Student: Which surface does the binder cover? The target is the C-terminal domain-containing protein of an extracellular endo-alpha-(1->5)-L-arabinanase from a Gammaproteobacteria bacterium.

Target sequence: MTLKSIFKLSLISLLLSSSGIFAADNSAVLGQWTLDMSVQGNAVSVDLAITEDGNGLAGTWTGPAGTNTLSGVSFDGDSLSFSMQTQQGTMNVSFELDDNTLDGSLSTPMGDLPIVGKKSS

Starting minibinder: SEEEELKKKAEKIAKKFKKAAKKRYSKEHFKEVMKQVRRTAKTGSAESVLKLLYFLLLLIMIYKPGEPDEEADELFKEIEEALQ

Tutor: It covers strands bearing the target's Met37, Val39, Trp61, Met91 and Leu113, plus loops around Pro64, Gln87 and Met110. All structures and binding effects here are computed predictions, not laboratory measurements. Each candidate is compared with the baseline, the best design so far.

Student: What about Y54R/L58Y/F76L? In helix 3, binder Tyr54 touches target Met110, and Leu58 touches target Met91 and Thr108. In helix 4, Phe76 meets target Gln88.

Tutor: This is expected to hurt badly. No reliable binding arrangement emerges, and the three replacements cannot be judged separately.

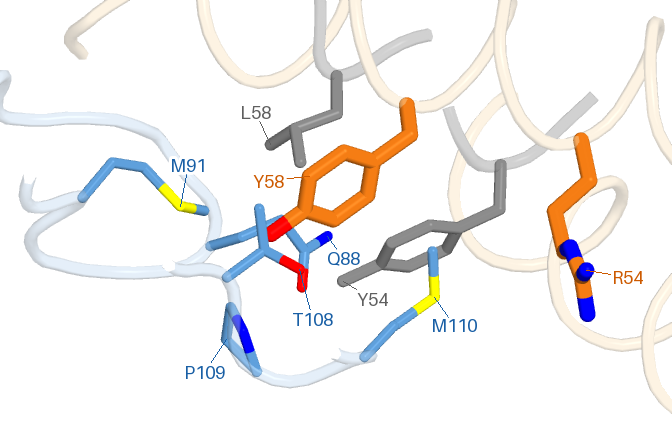
L58Y and Y54R near target Met91, Thr108 and Met110, with old side chains gray, new ones orange and target residues blue. In every panel, a dashed line is a polar contact in that particular model; the text goes by what most predictions agree on, which may be fewer bonds.

Student: And Y54E alone, at that contact with target Met110?

Tutor: It too is expected to hurt greatly, leaving the binder's placement uncertain. A charged carboxylate is probably a poor substitute for a ring against methionine.

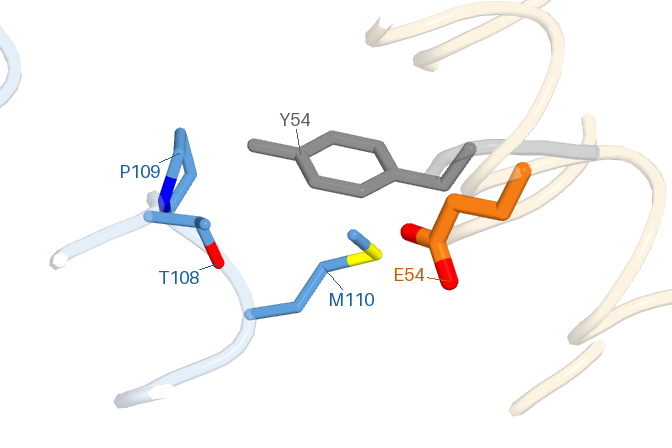
Y54E beside target Thr108, Pro109 and Met110.

Student: L58Q changes the leucine lying against target Met91 and Thr108.

Tutor: That is expected to hurt. The complex cannot be placed with confidence, perhaps because a polar amide suits this greasy patch poorly.

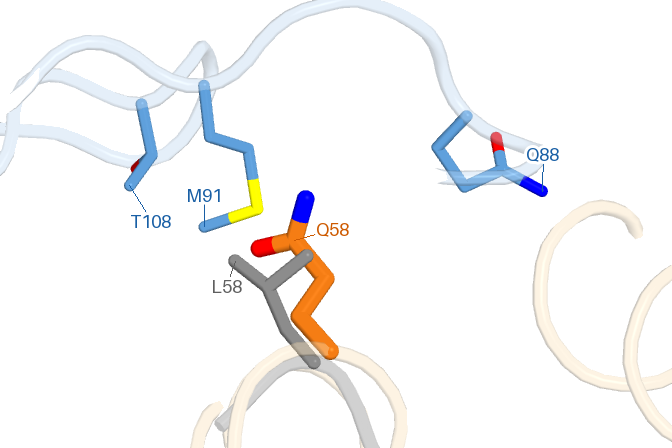
L58Q with target Gln88, Met91 and Thr108.

Student: How about Y25R/P68K/L83T? Binder loop residue Tyr25 rests on target Pro64 and Ala65, Pro68 grazes target Gln87, and Leu83 in helix 4 meets target Met110.

Tutor: The set is expected to hurt. Arg25 hydrogen-bonds to the target's Pro64 backbone, Lys68 finds no lasting partner, and Thr83 keeps the methionine contact. No single cause stands out.

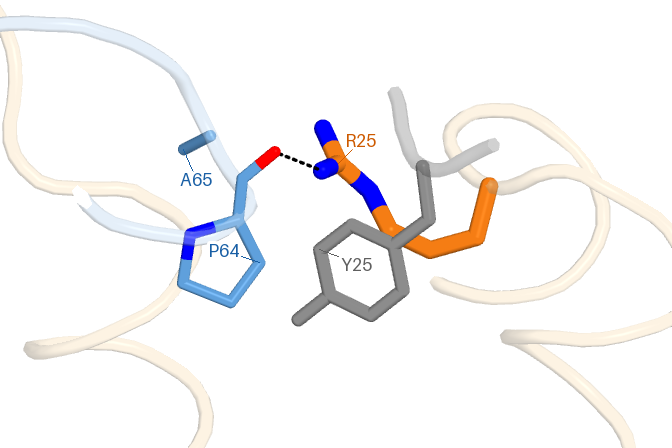
Y25R near target Pro64 and Ala65.

Student: L56M/L58Y/L83A changes those leucines at 58 and 83, plus helix 3's Leu56, which skims target Val44.

Tutor: Together they are expected to hurt. Yet Met56 packs against Val44, Tyr58 adds target Gln88 and Leu106, and Ala83 still reaches target Met110. Touching more need not mean fitting better.

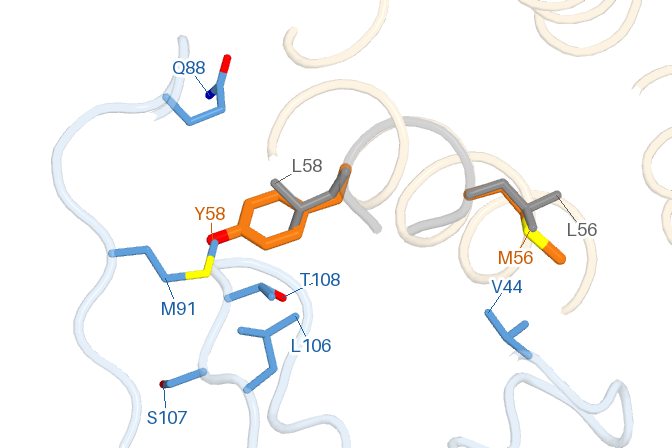
L58Y and L56M with target Val44, Met91, Leu106 and Thr108.

Student: What if the pair is F55W/L58Y? Binder Phe55, in helix 3, sits among target Val39, Thr108, Met110 and Leu113.

Tutor: The pair is expected to hurt, and yields no dependable arrangement. Enlarging two neighboring side chains may crowd the interface.

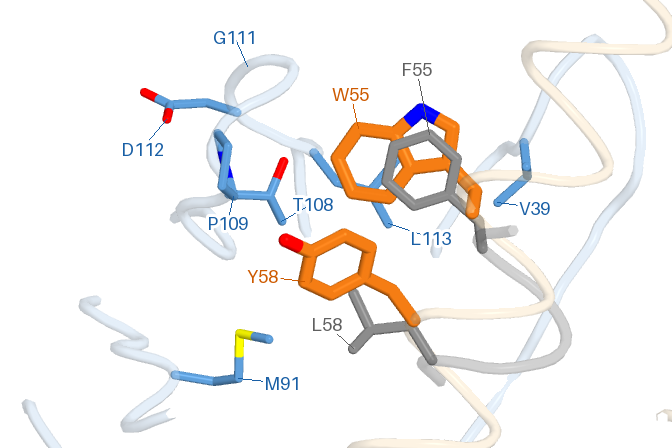
F55W and L58Y among target Val39, Met91, Thr108 and Leu113.

Student: E67I alters a binder loop residue that only brushes target Gln87.

Tutor: It is expected to hurt severely, with no trustworthy placement. So faint a contact doesn't explain that.

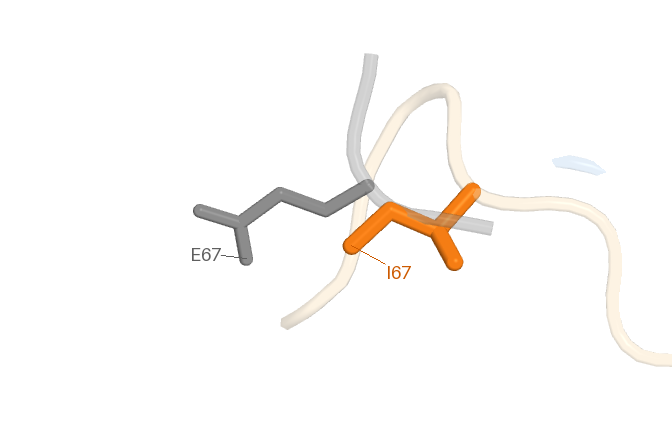
E67I, with no target residue near enough to draw.

Student: In helix 2, Gln36 leans on target Asn42 and hydrogen-bonds to the backbone of target Ala43. What does Q36M do?

Tutor: It is expected to help, and becomes the baseline. Met36 gives up the hydrogen bond, keeps Asn42 and reaches target Val44. Covering that valine with a flexible, nonpolar chain seems a good trade.

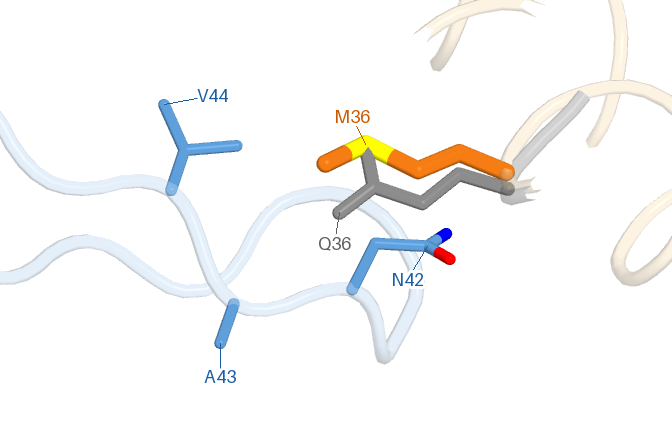
Q36M with target Asn42, Ala43 and Val44.

Student: And F76H, where the binder's ring meets target Gln88?

Tutor: That one is expected to hurt. His76 retains the contact, so the explanation is unclear, though a smaller, more polar ring may pack less well.

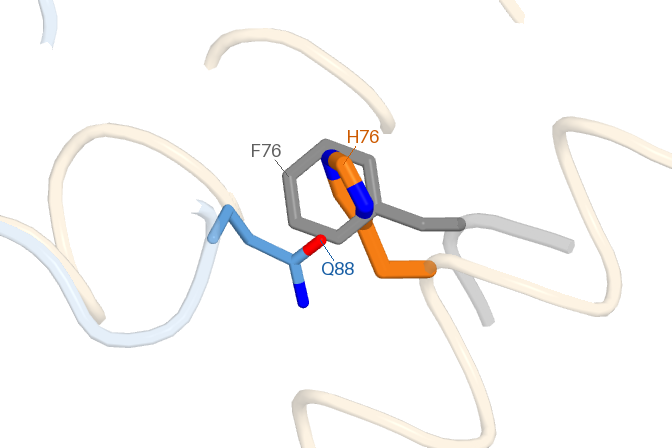
F76H beside target Gln88.

Student: E28P changes a helix 2 residue with no regular target partner.

Tutor: It is expected to make little difference, so the baseline stands. Pro28 also stays clear of the target.

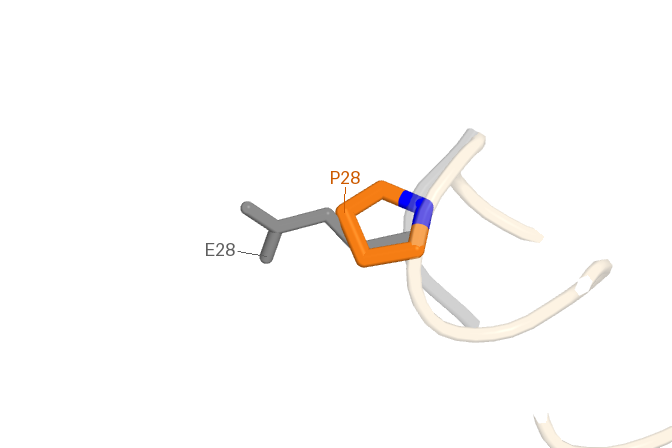
E28P, with no target residue within drawing range.

Student: What about M61A? That binder loop methionine touches target Gln87 and Gln88.

Tutor: The predicted effect is about neutral, and it is not kept. Ala61 loses both contacts, while binder Leu58 picks up Gln88, possibly compensating.

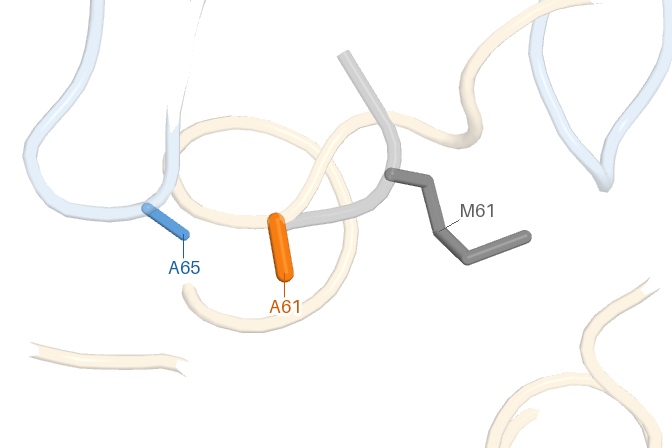
M61A near target Ala65, with the old binder laid onto the new pose.

Student: Consider R39L/S48H/L83T. Binder Arg39 in helix 2 grazes target Asn42, Ser48 in helix 3 grazes target Gln40, and Leu83 lies on target Met110.

Tutor: This combination is expected to hurt considerably. Leu39 loses touch, while His48 and Thr83 keep similar contacts. Such small changes don't account for the drop.

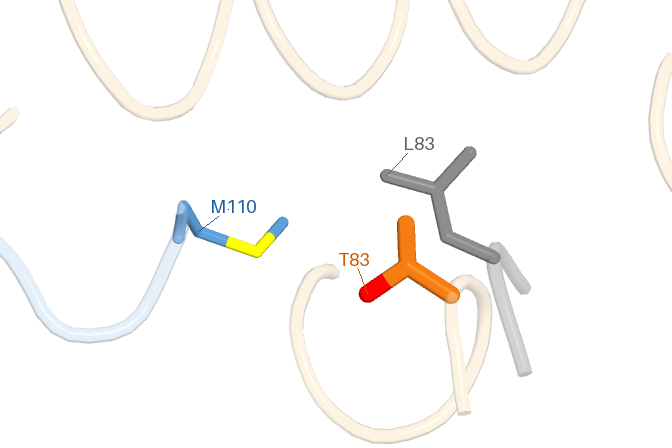
L83T beside target Met110.

Student: Ile60, at the end of helix 3, has no stable target contact in this baseline. How does I60F fare?

Tutor: It is expected to help, and is carried forward. The binder shifts, and Phe60 settles against target Val44, Val46 and Pro64. The larger ring apparently reaches a nonpolar patch that isoleucine leaves uncovered.

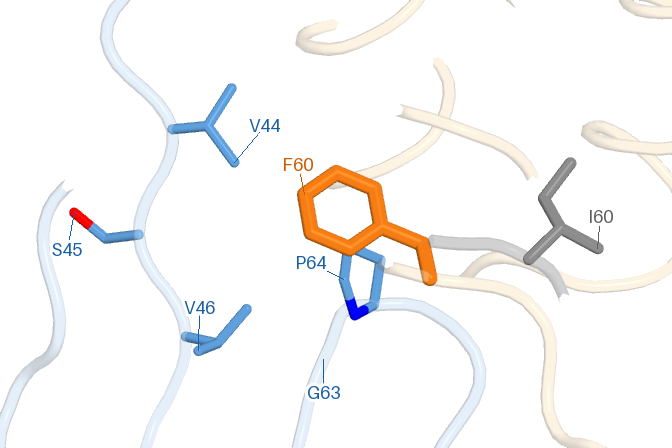
I60F with target Val44, Val46 and Pro64.

Student: And L58Y/K64E? Binder Leu58 now touches target Thr86, Gln88, Met91 and Thr108, while loop residue Lys64 has no steady partner.

Tutor: These are expected to hurt. Glu64 hydrogen-bonds to target Thr69, and Tyr58 trades Thr86 and Gln88 for target Leu106 and Pro109. Every candidate with Tyr58 has fallen behind, suggesting excess bulk, but it never appears alone.

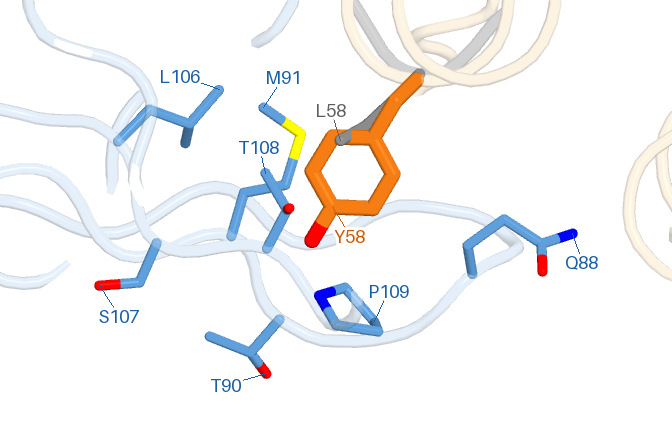
L58Y with target Gln88, Met91, Leu106, Thr108 and Pro109.

Student: What of Y54R by itself, with the binder's tyrosine now spanning target Gln88 and Met110?

Tutor: It is expected to hurt. Arg54 keeps only Met110, and binder Phe55 loses target Thr108. Since either charge does worse here, the flat ring probably matters.

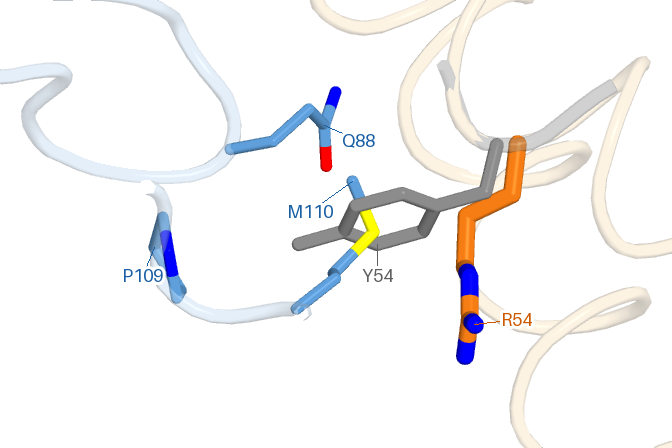
Y54R with target Gln88, Pro109 and Met110.

Student: T40R/Y54L/Y63N changes that same tyrosine, helix 2's Thr40, which hydrogen-bonds to target Asn42, and binder loop residue Tyr63, which lies along target Gln85, Thr86 and Gln87.

Tutor: The trio is expected to hurt a great deal, and no credible complex emerges. Losing two rings and a short hydrogen-bonding side chain offers several possible causes.

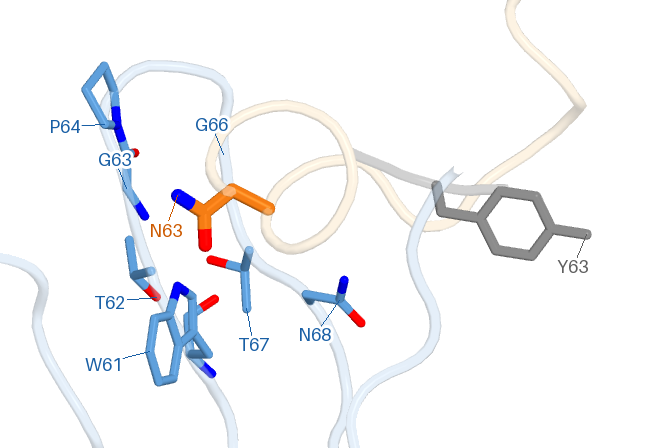
Y63N near target Trp61, Gly63 and Asn68, with the variant laid onto the earlier design's pose.

Student: L52S replaces a helix 3 leucine touching target Val39 and Gln40.

Tutor: This replacement is expected to hurt. Ser52 retains only Gln40, and binder Leu59 and Phe60 also lose some packing. Serine is likely too small and polar to cover the valine.

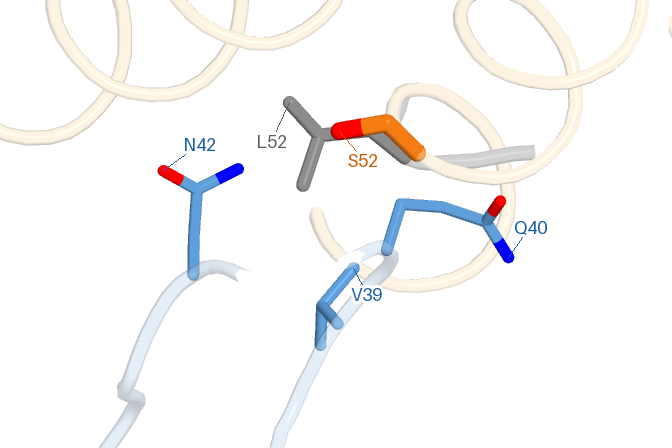
L52S with target Val39, Gln40 and Asn42.

Student: How about Y25F/I62T/D73Q? Binder Tyr25 rests on target Pro64 and Ala65, loop residue Ile62 on target Ala65 and Gly66, and helix 4's Asp73 hardly reaches target Gln87.

Tutor: They are expected to help, and all enter the baseline. Phe25 loses steady contact, Thr62 forms a backbone-to-backbone hydrogen bond with Gln87, and Gln73 hydrogen-bonds to target Gln87 and Gln88. Engaging this polar loop may be the benefit, though no replacement can take sole credit.

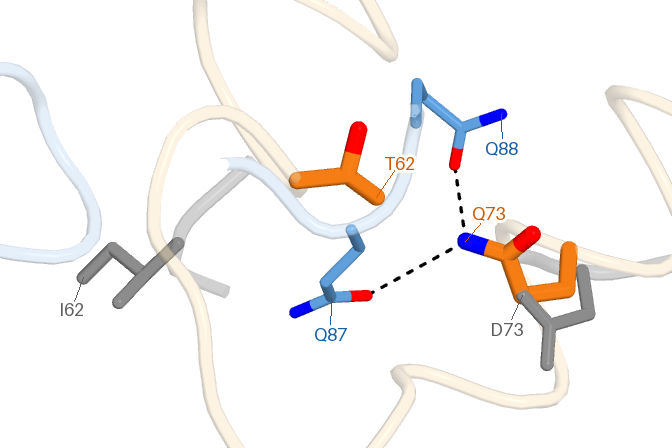
I62T and D73Q with target Gln87 and Gln88, the old binder laid onto the new pose.

Student: And F25L/T62P, changing that unengaged phenylalanine and the threonine bonded to target Gln87?

Tutor: The two are expected to help, and both stay. Leu25 restores packing on target Pro64 and Ala65. Pro62 lies against target Ala65 and Gly66 while keeping a backbone hydrogen bond to Gln87. Proline may also stiffen the loop, but their contributions are inseparable.

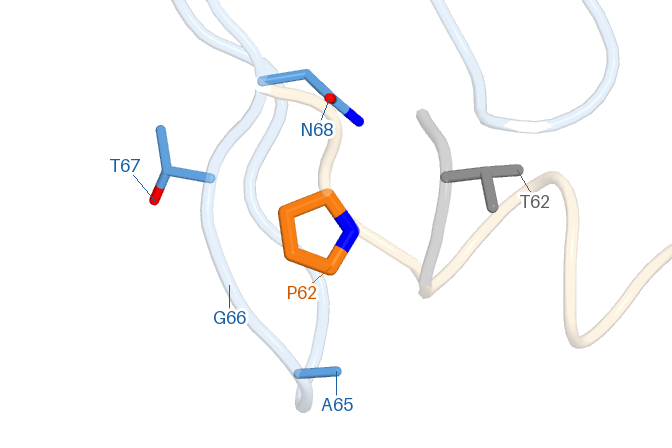
T62P with target Ala65, Gly66, Thr67 and Asn68, the old binder laid onto the new pose.

Student: Which design comes out best?

Tutor: That one, carrying Y25L/Q36M/I60F/I62P/D73Q. It is predicted to bind far better than the start, with a confidently modelled interface.

Final sequence: SEEEELKKKAEKIAKKFKKAAKKRLSKEHFKEVMKMVRRTAKTGSAESVLKLLYFLLLLFMPYKPGEPDEEAQELFKEIEEALQ

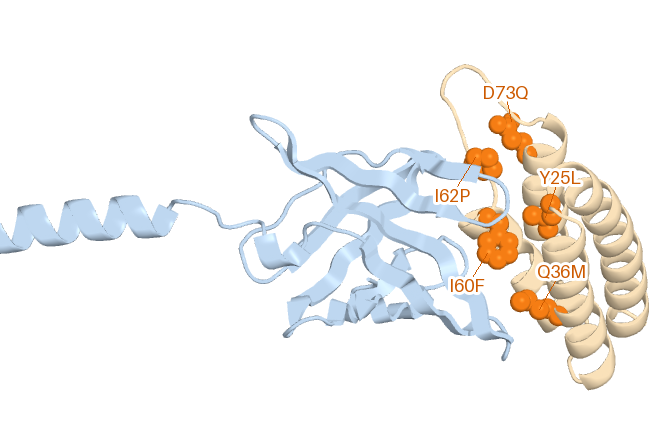
The final complex, with the target pale blue, the binder pale orange and side chains differing from the start as orange spheres.

Student: So what does this target want from a binder?

Tutor: The predictions favor a nonpolar core along binder helix 3: Leu52 on target Val39, Tyr54 and Phe55 around target Met110, Leu58 on target Met91, and Leu59 on target Met37, Trp61 and Leu113. Methionine at binder position 36 and phenylalanine at 60 extend that cover over target Val44.

At the rim, the favored design sets Leu25 and Pro62 against the target's Pro64 to Gly66 loop, and Tyr63 and Phe76 against its glutamine-rich loop. Binder Thr40 and Gln73 supply hydrogen bonds to target Asn42 and Gln87, respectively.

The predictions argue against charge at binder position 54, polar replacements at 52, 58 and 76, isoleucine at 67 and, less certainly, tyrosine at 58.